Shaping a minibinder against an archaeal NifU family protein

Our target is an archaeal NifU family protein of the SUF system, which assembles iron-sulfur clusters; the sequence may cover just one domain. The site is a largely helical surface with neighboring loops, mixing acidic side chains with polar and hydrophobic ones. Every structure and binding effect we discuss is a computed prediction, with no measurement behind it.

Here is the target: MSEQDQLTEEQEIYKENIIDHYKNPHNKCKLKNSTHTEKGINPMCGDHIVIYLHVTNDTITDVSFEGDGCAISQASISLLTDAIKGKKVTDALKLTESDIYELLGIPISHTRRKCALLSLTTLKKALE

And here is the starting binder, 85 residues long: GEESEEERRRRAVERVYRAFLRSMVIILLRAKRDPEFREEALRLLERILRIMLEAAREAGADEESYQRIRRLYERVRRRIEELMQ

Modelled complex:
Amino acid sequence: MSEQDQLTEEQEIYKENIIDHYKNPHNKCKLKNSTHTEKGINPMCGDHIVIYLHVTNDTITDVSFEGDGCAISQASISLLTDAIKGKKVTDALKLTESDIYELLGIPISHTRRKCALLSLTTLKKALE
Amino acid sequence: GEESEEERRRRAVERVYRAFLRSMVIILLRAKRDPEFREEALRLLERILRIMLEAAREAGADEESYQRIRRLYERVRRRIEELMQ
């Protein structure tokens, strides 16, 4: 999971949080009344997610996901769904790669970028 | 199998720790982004610590569990204080 052998004390806290979101994810369920549904797949790691959104008047009023994969991909979508619940679609579309790395808090190697960003790319496709 | 009282207590204490961890991460990340929040963040850390220690006591936490909670608080507090320098 960690890309470095030596994390700072702060980064160890973020790593612990990633493990927690992996084992005890937020918003992991099917959403019956979704207005937007999008699948995302990262074949290199076998990661897959489905994002469900309920959007009313440019507001993401509810969000959930299903999926399986590595700890980074699953924690990323769990954290992202917490961050976008109640947010405007226009603001969610402004989220960047850097915002996802900030949510995770630990360094993400080049080879792990697709795992980390599967959540964001899938969200943006869902909102297109 | 039925869950023993000890197992139930252990899970309850772990739930308290997980809630505390998530609160600490949220506050720390916000404090990193927003210098104006940092003084409030320190006050919030102390308030949440008191709440979580009480919840841990009610859940039957042992001394090691209290120390785990306090160590997390100390690490987050120290980092925010460093950001304020």
């Amino acid at each position: 999971m960690s890309e470095q052998d030596q994390l700072t004390e702060e980064q160890e806290i973020y790593k612990e949080n990633i493990i927690d979101h992996y084992k005890n994810p937020h918003n992991k369920c099917k959403l019956k009344n979704s207005t937007h549904t999008e699948k995302g797949i990262n074949p290199m790691c076998g990661d897959h997610i489905v994002i469900y959104l309920h959007v009313t008047n440019d507001t993401i009023t509810d969000v959930s996901f299903e999926g399986d994969g590595c700890a980074i991909s699953q924690a990323s979508i769990s954290l992202l769904t917490d961050a976008i619940k109640g947010k405007k679609v226009t603001d969610a579309l402004k989220l960047t790669e850097s915002d996802i790395y900030e949510l995770l808090g630990i360094p993400i190697s080049h080879t792990r970028r697709k795992c980390a960003l599967l959540s964001l790319t899938t969200l943006k496709k869902a909102l297109e | 199998g039925e869950e023993s009282e000890e197992e139930r207590r252990r899970r309850a204490v772990e739930r308290v720790y997980r809630a505390f961890l998530r609160s600490m991460v949220i506050i720390l990340l916000r404090a990193k982004r927003d210098p104006e929040f940092r003084e409030e963040a320190l006050r919030l850390l102390e308030r949440i610590l008191r709440i979580m220690l009480e919840a841990a006591r009610e859940a039957g936490a042992d001394e090691e569990s209290y120390q785990r909670i306090r160590r997390l608080y100390e690490r987050v507090r120290r980092r925010i204080e460093e950001l304020m320098q």

On the target, the site takes in the helical stretch from E9 to H21, the loop residues N24 and H26, and a patch from E102 to G105. The binder meets it with its first and third helices. A script chooses the replacements, and we compare each candidate with the reference, meaning the best design so far. Replacement positions always belong to the binder.

We begin with R to N at position 22, in helix 1, and I to V at position 48, in helix 2. The modelled interface improves. The arginine forms a salt bridge with target D20 and hydrogen bonds to H26 and the N24 backbone; the shorter asparagine trades these for a hydrogen bond to target H21. Position 48 has no steady target contact either way. That makes asparagine the likelier contributor, though we cannot separate the two. Both go into the reference.

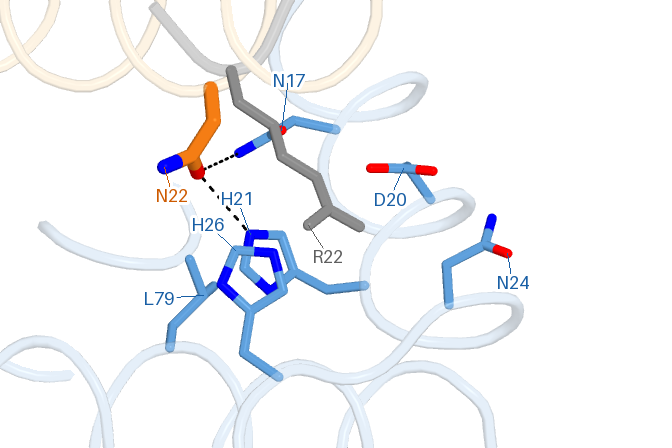
R to N at position 22 near target D20, H21, N24 and H26, with the old side chain gray, the new one orange and target residues blue. In every panel, a dashed line is a polar contact in that particular model; some don't hold up in repeat predictions, and the text doesn't count them.

Next comes R to Y at position 79, in helix 3, and the modelled interface deteriorates sharply. Tyrosine still lies against target E10 and hydrogen bonds to it, but arginine's salt bridge is gone. A neutral hydroxyl appears to be a poor substitute for positive charge here, and we keep arginine.

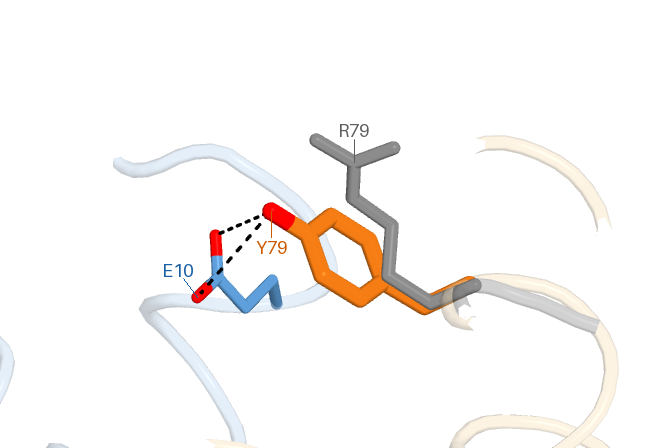
R to Y at position 79, beside target E10.

Now take K to Q at position 32 and R to T at position 33, both in helix 1. The modelled interface deteriorates greatly. In the reference, the lysine pairs with target E10 and the arginine rests on target E102, while the candidate cannot be placed reliably on the target. Removing positive charge beside these glutamates is a plausible cause, but we cannot divide the blame. Neither replacement stays.

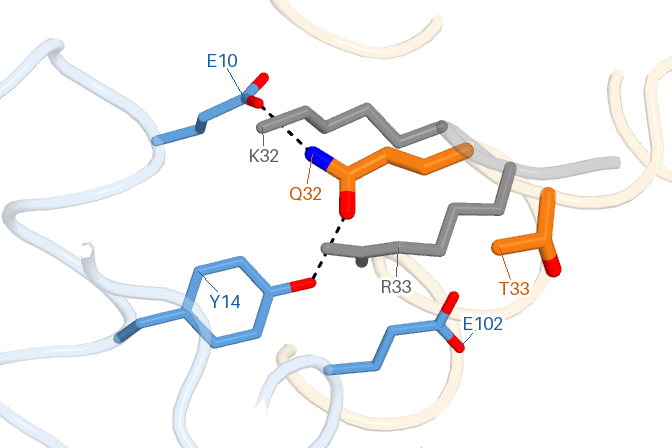
K to Q at position 32 and R to T at position 33, with target E10, Y14 and E102.

With R to F at position 18, in helix 1, and R to E at position 78, in helix 3, the modelled interface is about the same. Binder R18 touches target D20 and N24, making a salt bridge to D20; phenylalanine instead lies against E16 and D20. The glutamate gives up binder R78's salt bridge to target E9. Either these ion pairs matter little or the new packing compensates. The reference stands.

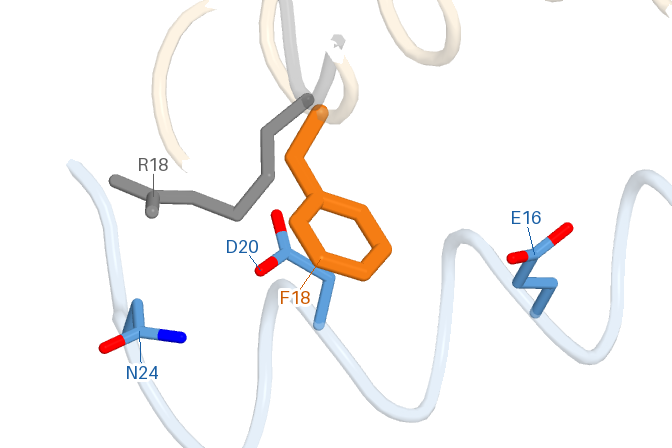
R to F at position 18, with target E16, D20 and N24.

Changing L to R at position 29, in helix 1, leaves the modelled interface essentially unchanged. Leucine sits against target Y14, whereas arginine reaches to target L103, touching it and hydrogen bonding to its backbone. Meanwhile, binder N22 loses its bond to target H21. The gains and losses seem to cancel, so leucine stays.

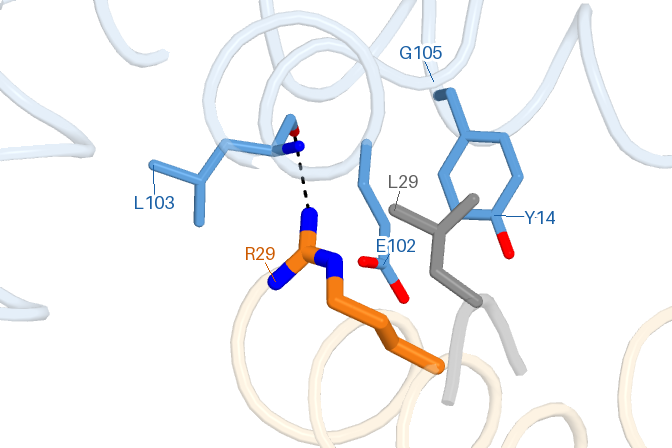
L to R at position 29, with target Y14, E102 and L103.

At the same site we try L to M at position 29, and the modelled interface improves. Methionine preserves leucine's contact with target Y14 and also touches E102. Its flexible, unbranched side chain may settle more comfortably against the aromatic ring. This candidate becomes the reference.

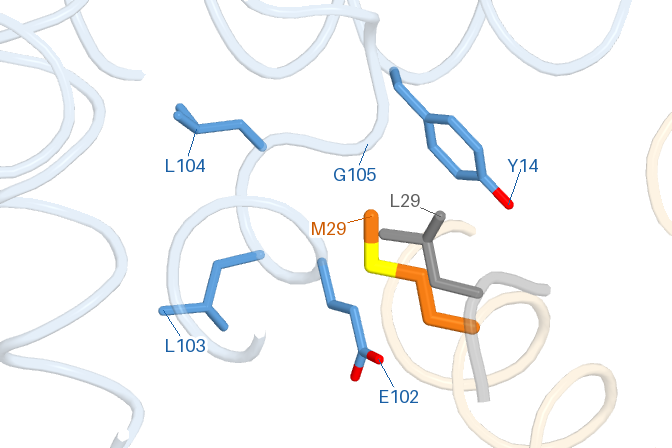
L to M at position 29, with target Y14, E102 and L103.

Then comes R to S at position 18, where the modelled interface improves. Arginine's salt bridge to target D20 and its packing on D20 and N24 give way to a serine hydrogen bond with D20. Elsewhere, binder R75 gains a salt bridge to target E16. A small hydroxyl group may satisfy the aspartate while letting the helices seat differently. We carry serine forward.

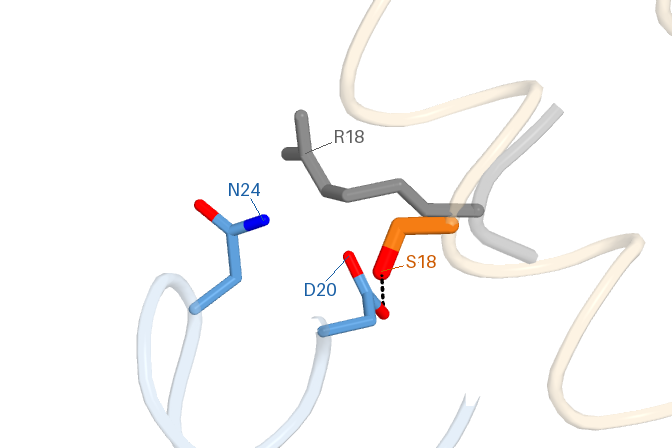
R to S at position 18, with target D20 and N24.

For R to Y at position 78, the modelled interface holds roughly level. The salt bridge to target E9 disappears, tyrosine finds no lasting partner, and binder L28 slips off target E10. Together with the earlier glutamate, this suggests that the E9 pairing is dispensable. With nothing gained, arginine remains.

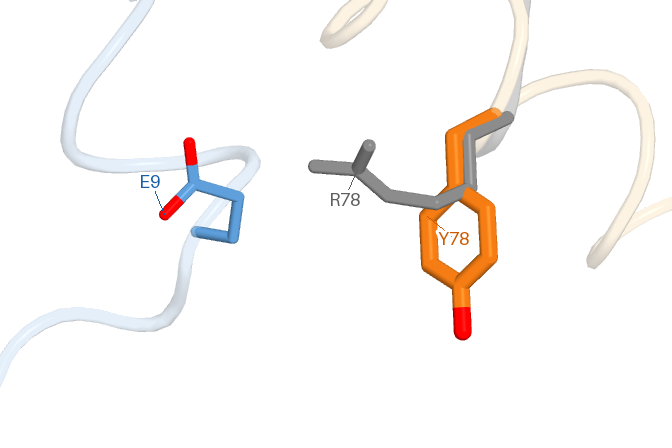
R to Y at position 78, near target E9.

Replacing R with G at position 68, in helix 3, makes little difference to the modelled interface. This arginine pairs with target E16 in the starting design but only grazes it in the reference, and glycine makes no steady contact. There is apparently little left to lose. We leave the reference alone.

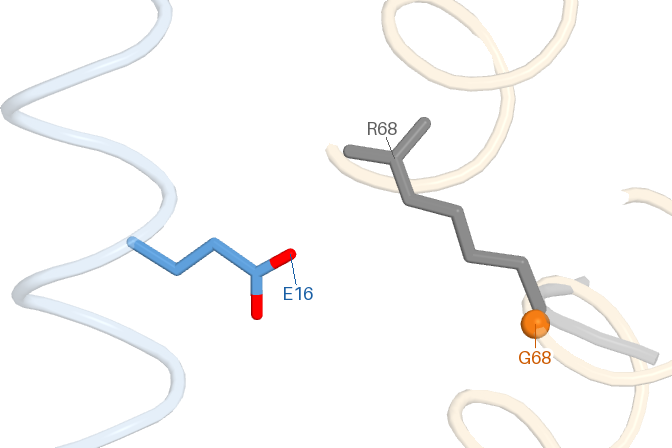
R to G at position 68, near target E16.

Consider N to I at position 22 together with R to S at position 33. The modelled interface deteriorates badly. Isoleucine rests against target H26 but cannot supply asparagine's hydrogen bond to H21, and serine loses arginine's salt bridge to target E102. Either loss could be responsible, or both, and the pair is dropped.

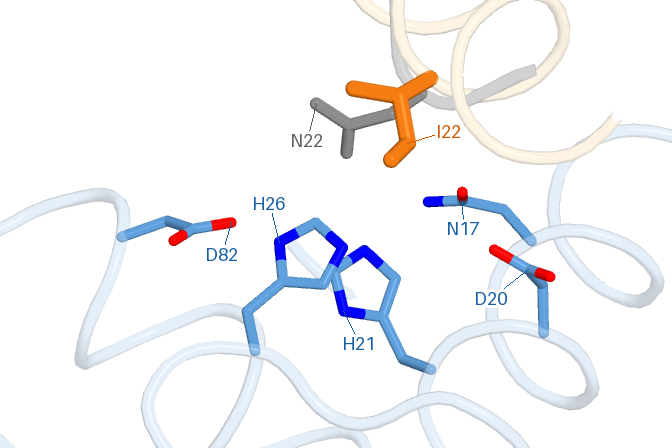
N to I at position 22, with target N17, H21 and H26.

We turn to S to P at position 18, with R to K at position 75 in helix 3. Here the modelled interface deteriorates steeply. Proline touches target D20 without serine's hydrogen bond, and it can also distort a helix. Binder R75 lies on target I13 and pairs with E16, while lysine instead rests on E9. Binder R68 picks up a salt bridge to E16, evidently without making good the damage. We cannot single out either replacement, and keep neither.

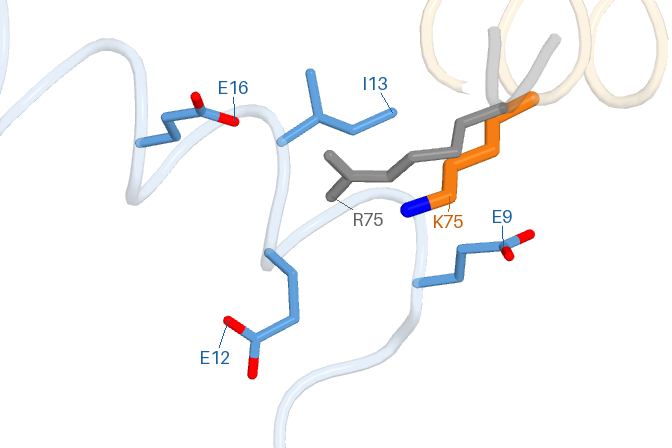
R to K at position 75, with target E9, I13 and E16.

Under R to E at position 75 alone, the modelled interface deteriorates. Glutamate keeps the packing on target I13, but loses the E16 salt bridge and brings negative charge close to target E9. Binder Y17 and R68 gain contacts with E16, which may soften the loss. Repulsion and the missing ion pair are the likely explanation, so arginine stays.

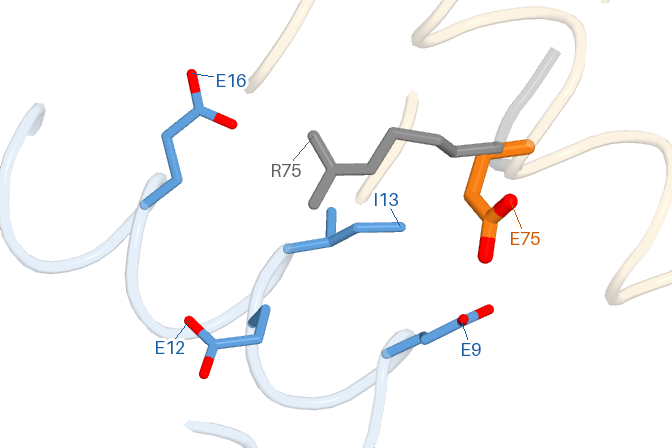
R to E at position 75, with target E9, E12, I13 and E16.

Moving to Y to L at position 66, in helix 3, we find the modelled interface much as before. Neither side chain engages the target steadily, which fits the result. The reference is unchanged.

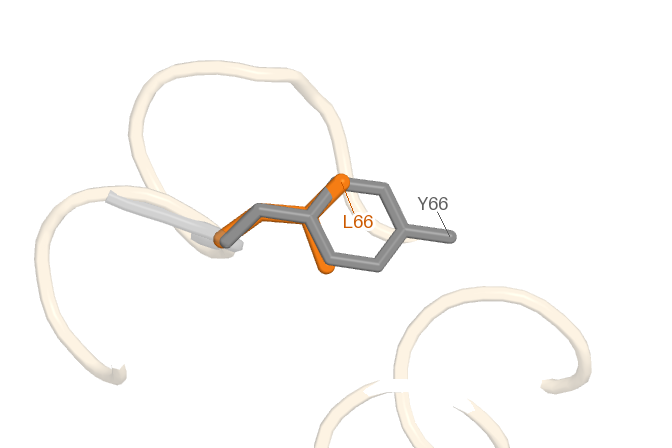
Y to L at position 66, with no target residue near enough to be drawn.

Another candidate combines L to F at position 21, in helix 1, with R to D at position 75. The modelled interface deteriorates severely. In the reference, the leucine nestles against target E16, N17 and D20, and the arginine engages I13 and E16. The candidate has no trustworthy bound arrangement, so we can only infer that the ring may crowd the target or the aspartate may repel its glutamates. Both are discarded.

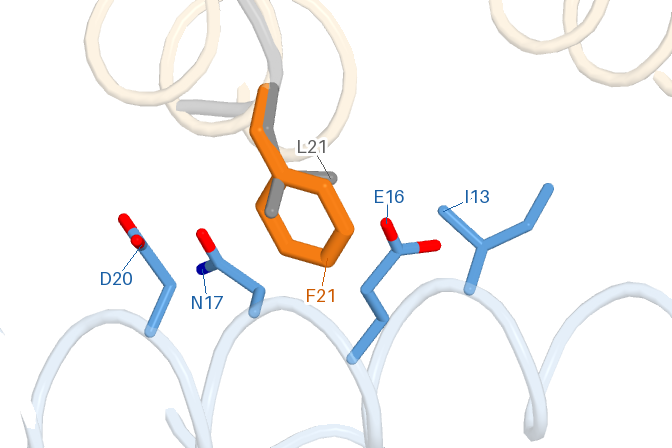
L to F at position 21, with the variant laid onto the earlier design's pose beside target I13, E16, N17 and D20.

What about M to Y at position 29? The modelled interface deteriorates by a wide margin. Where methionine packs against target Y14, tyrosine only skims Y14 and E102. Binder L28 also leaves Y14, and binder N22 loses target H21, although binder Y17 and R68 gain contacts with E16. Since long, flexible arginine is tolerated here, the rigid ring seems a likelier problem than length. Methionine stays.

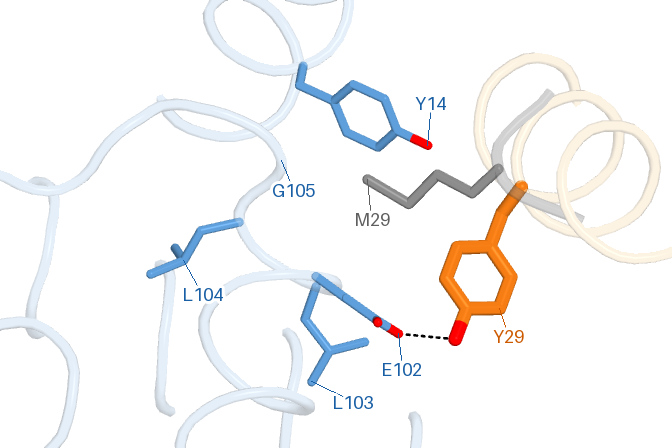
M to Y at position 29, with target Y14, E102 and L103.

Pair that M to Y at position 29 with R to N at position 79, and the modelled interface again deteriorates heavily. Tyrosine makes the same glancing contacts, and asparagine touches target E10 without the salt bridge. Binder N22 loses target H21 and binder L28 loses E10, while binder Y17 gains packing on E16. Tyrosine alone already causes a large loss, so asparagine's share is unclear. We adopt neither.

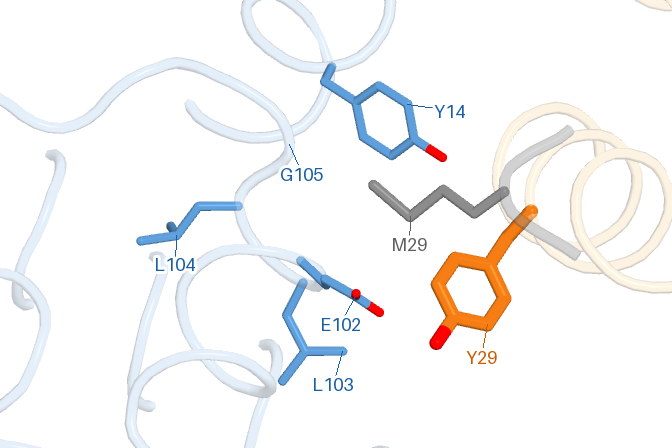
M to Y at position 29 in the paired candidate, with target Y14, E102 and L103.

When we change N to A at position 22, the modelled interface deteriorates. Alanine cannot hydrogen bond to target H21 and just brushes N17; added packing of binder Y17 on target E16 does not compensate. This suggests that the amide contributes something beyond being smaller than arginine, and we retain it.

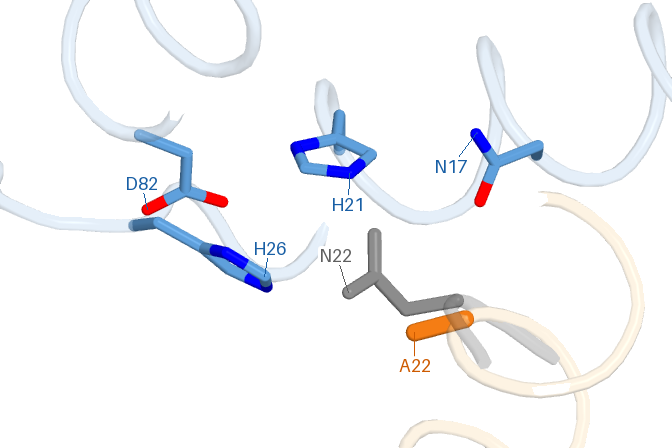
N to A at position 22, with target N17, H21 and H26.

With L to N at position 21 and R to N at position 79, the modelled interface deteriorates drastically. The reference has leucine against target E16, N17 and D20, and arginine paired with E10, but this candidate yields no dependable placement. Lost hydrophobic packing and lost charge are both plausible causes, and we cannot tell them apart. The reference stands.

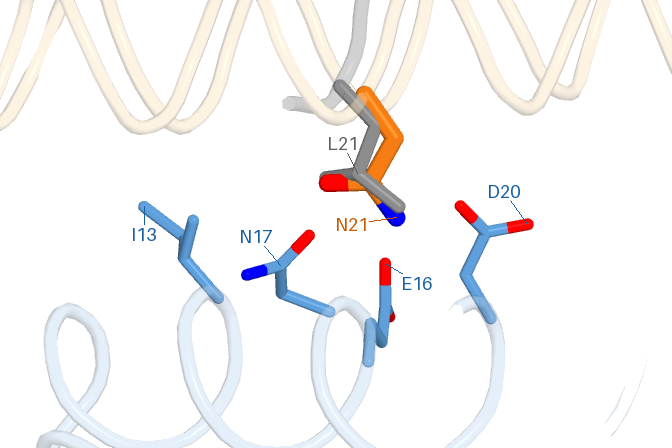
L to N at position 21, with target I13, E16, N17 and D20.

The best design overall therefore carries R to S at position 18, R to N at position 22, L to M at position 29 and I to V at position 48. Its modelled interface is confidently predicted and greatly improved over the start.

Its sequence is: GEESEEERRRRAVERVYSAFLNSMVIILMRAKRDPEFREEALRLLERVLRIMLEAAREAGADEESYQRIRRLYERVRRRIEELMQ

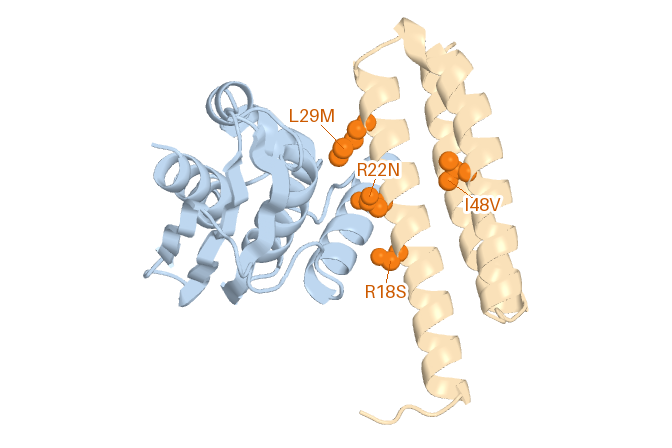
The whole final complex, with the target pale blue, the binder pale orange and side chains that differ from the start as orange spheres.

So what does this target want? The predictions favor a hydrophobic center, with binder L21, V25, L28 and M29 along the target helix and L72 on target I13. At position 29, flexible methionine against target Y14 does best. Positions 25, 28 and 72 are never varied, and position 21 changes only in pairs, so their case rests mainly on contacts.

Around that center, the predictions favor positive charge facing the target's glutamates, most clearly binder R79 at E10 and R75 at E16. Binder K32 at E10 and R33 at E102 look worth keeping too, though they are never tested singly. Toward the other end of the site, they favor short polar side chains: binder S18 for target D20 and N22 for target H21, alongside the untested Y17 bond to target E16. Binder positions 66, 68 and 78 appear tolerant.

The predictions argue against tyrosine at binder positions 29 and 79, an acid at 75 and alanine at 22, and less directly against proline at 18. They also show that a salt bridge is not automatically an asset, since the best design gives up both of the original ones to target D20.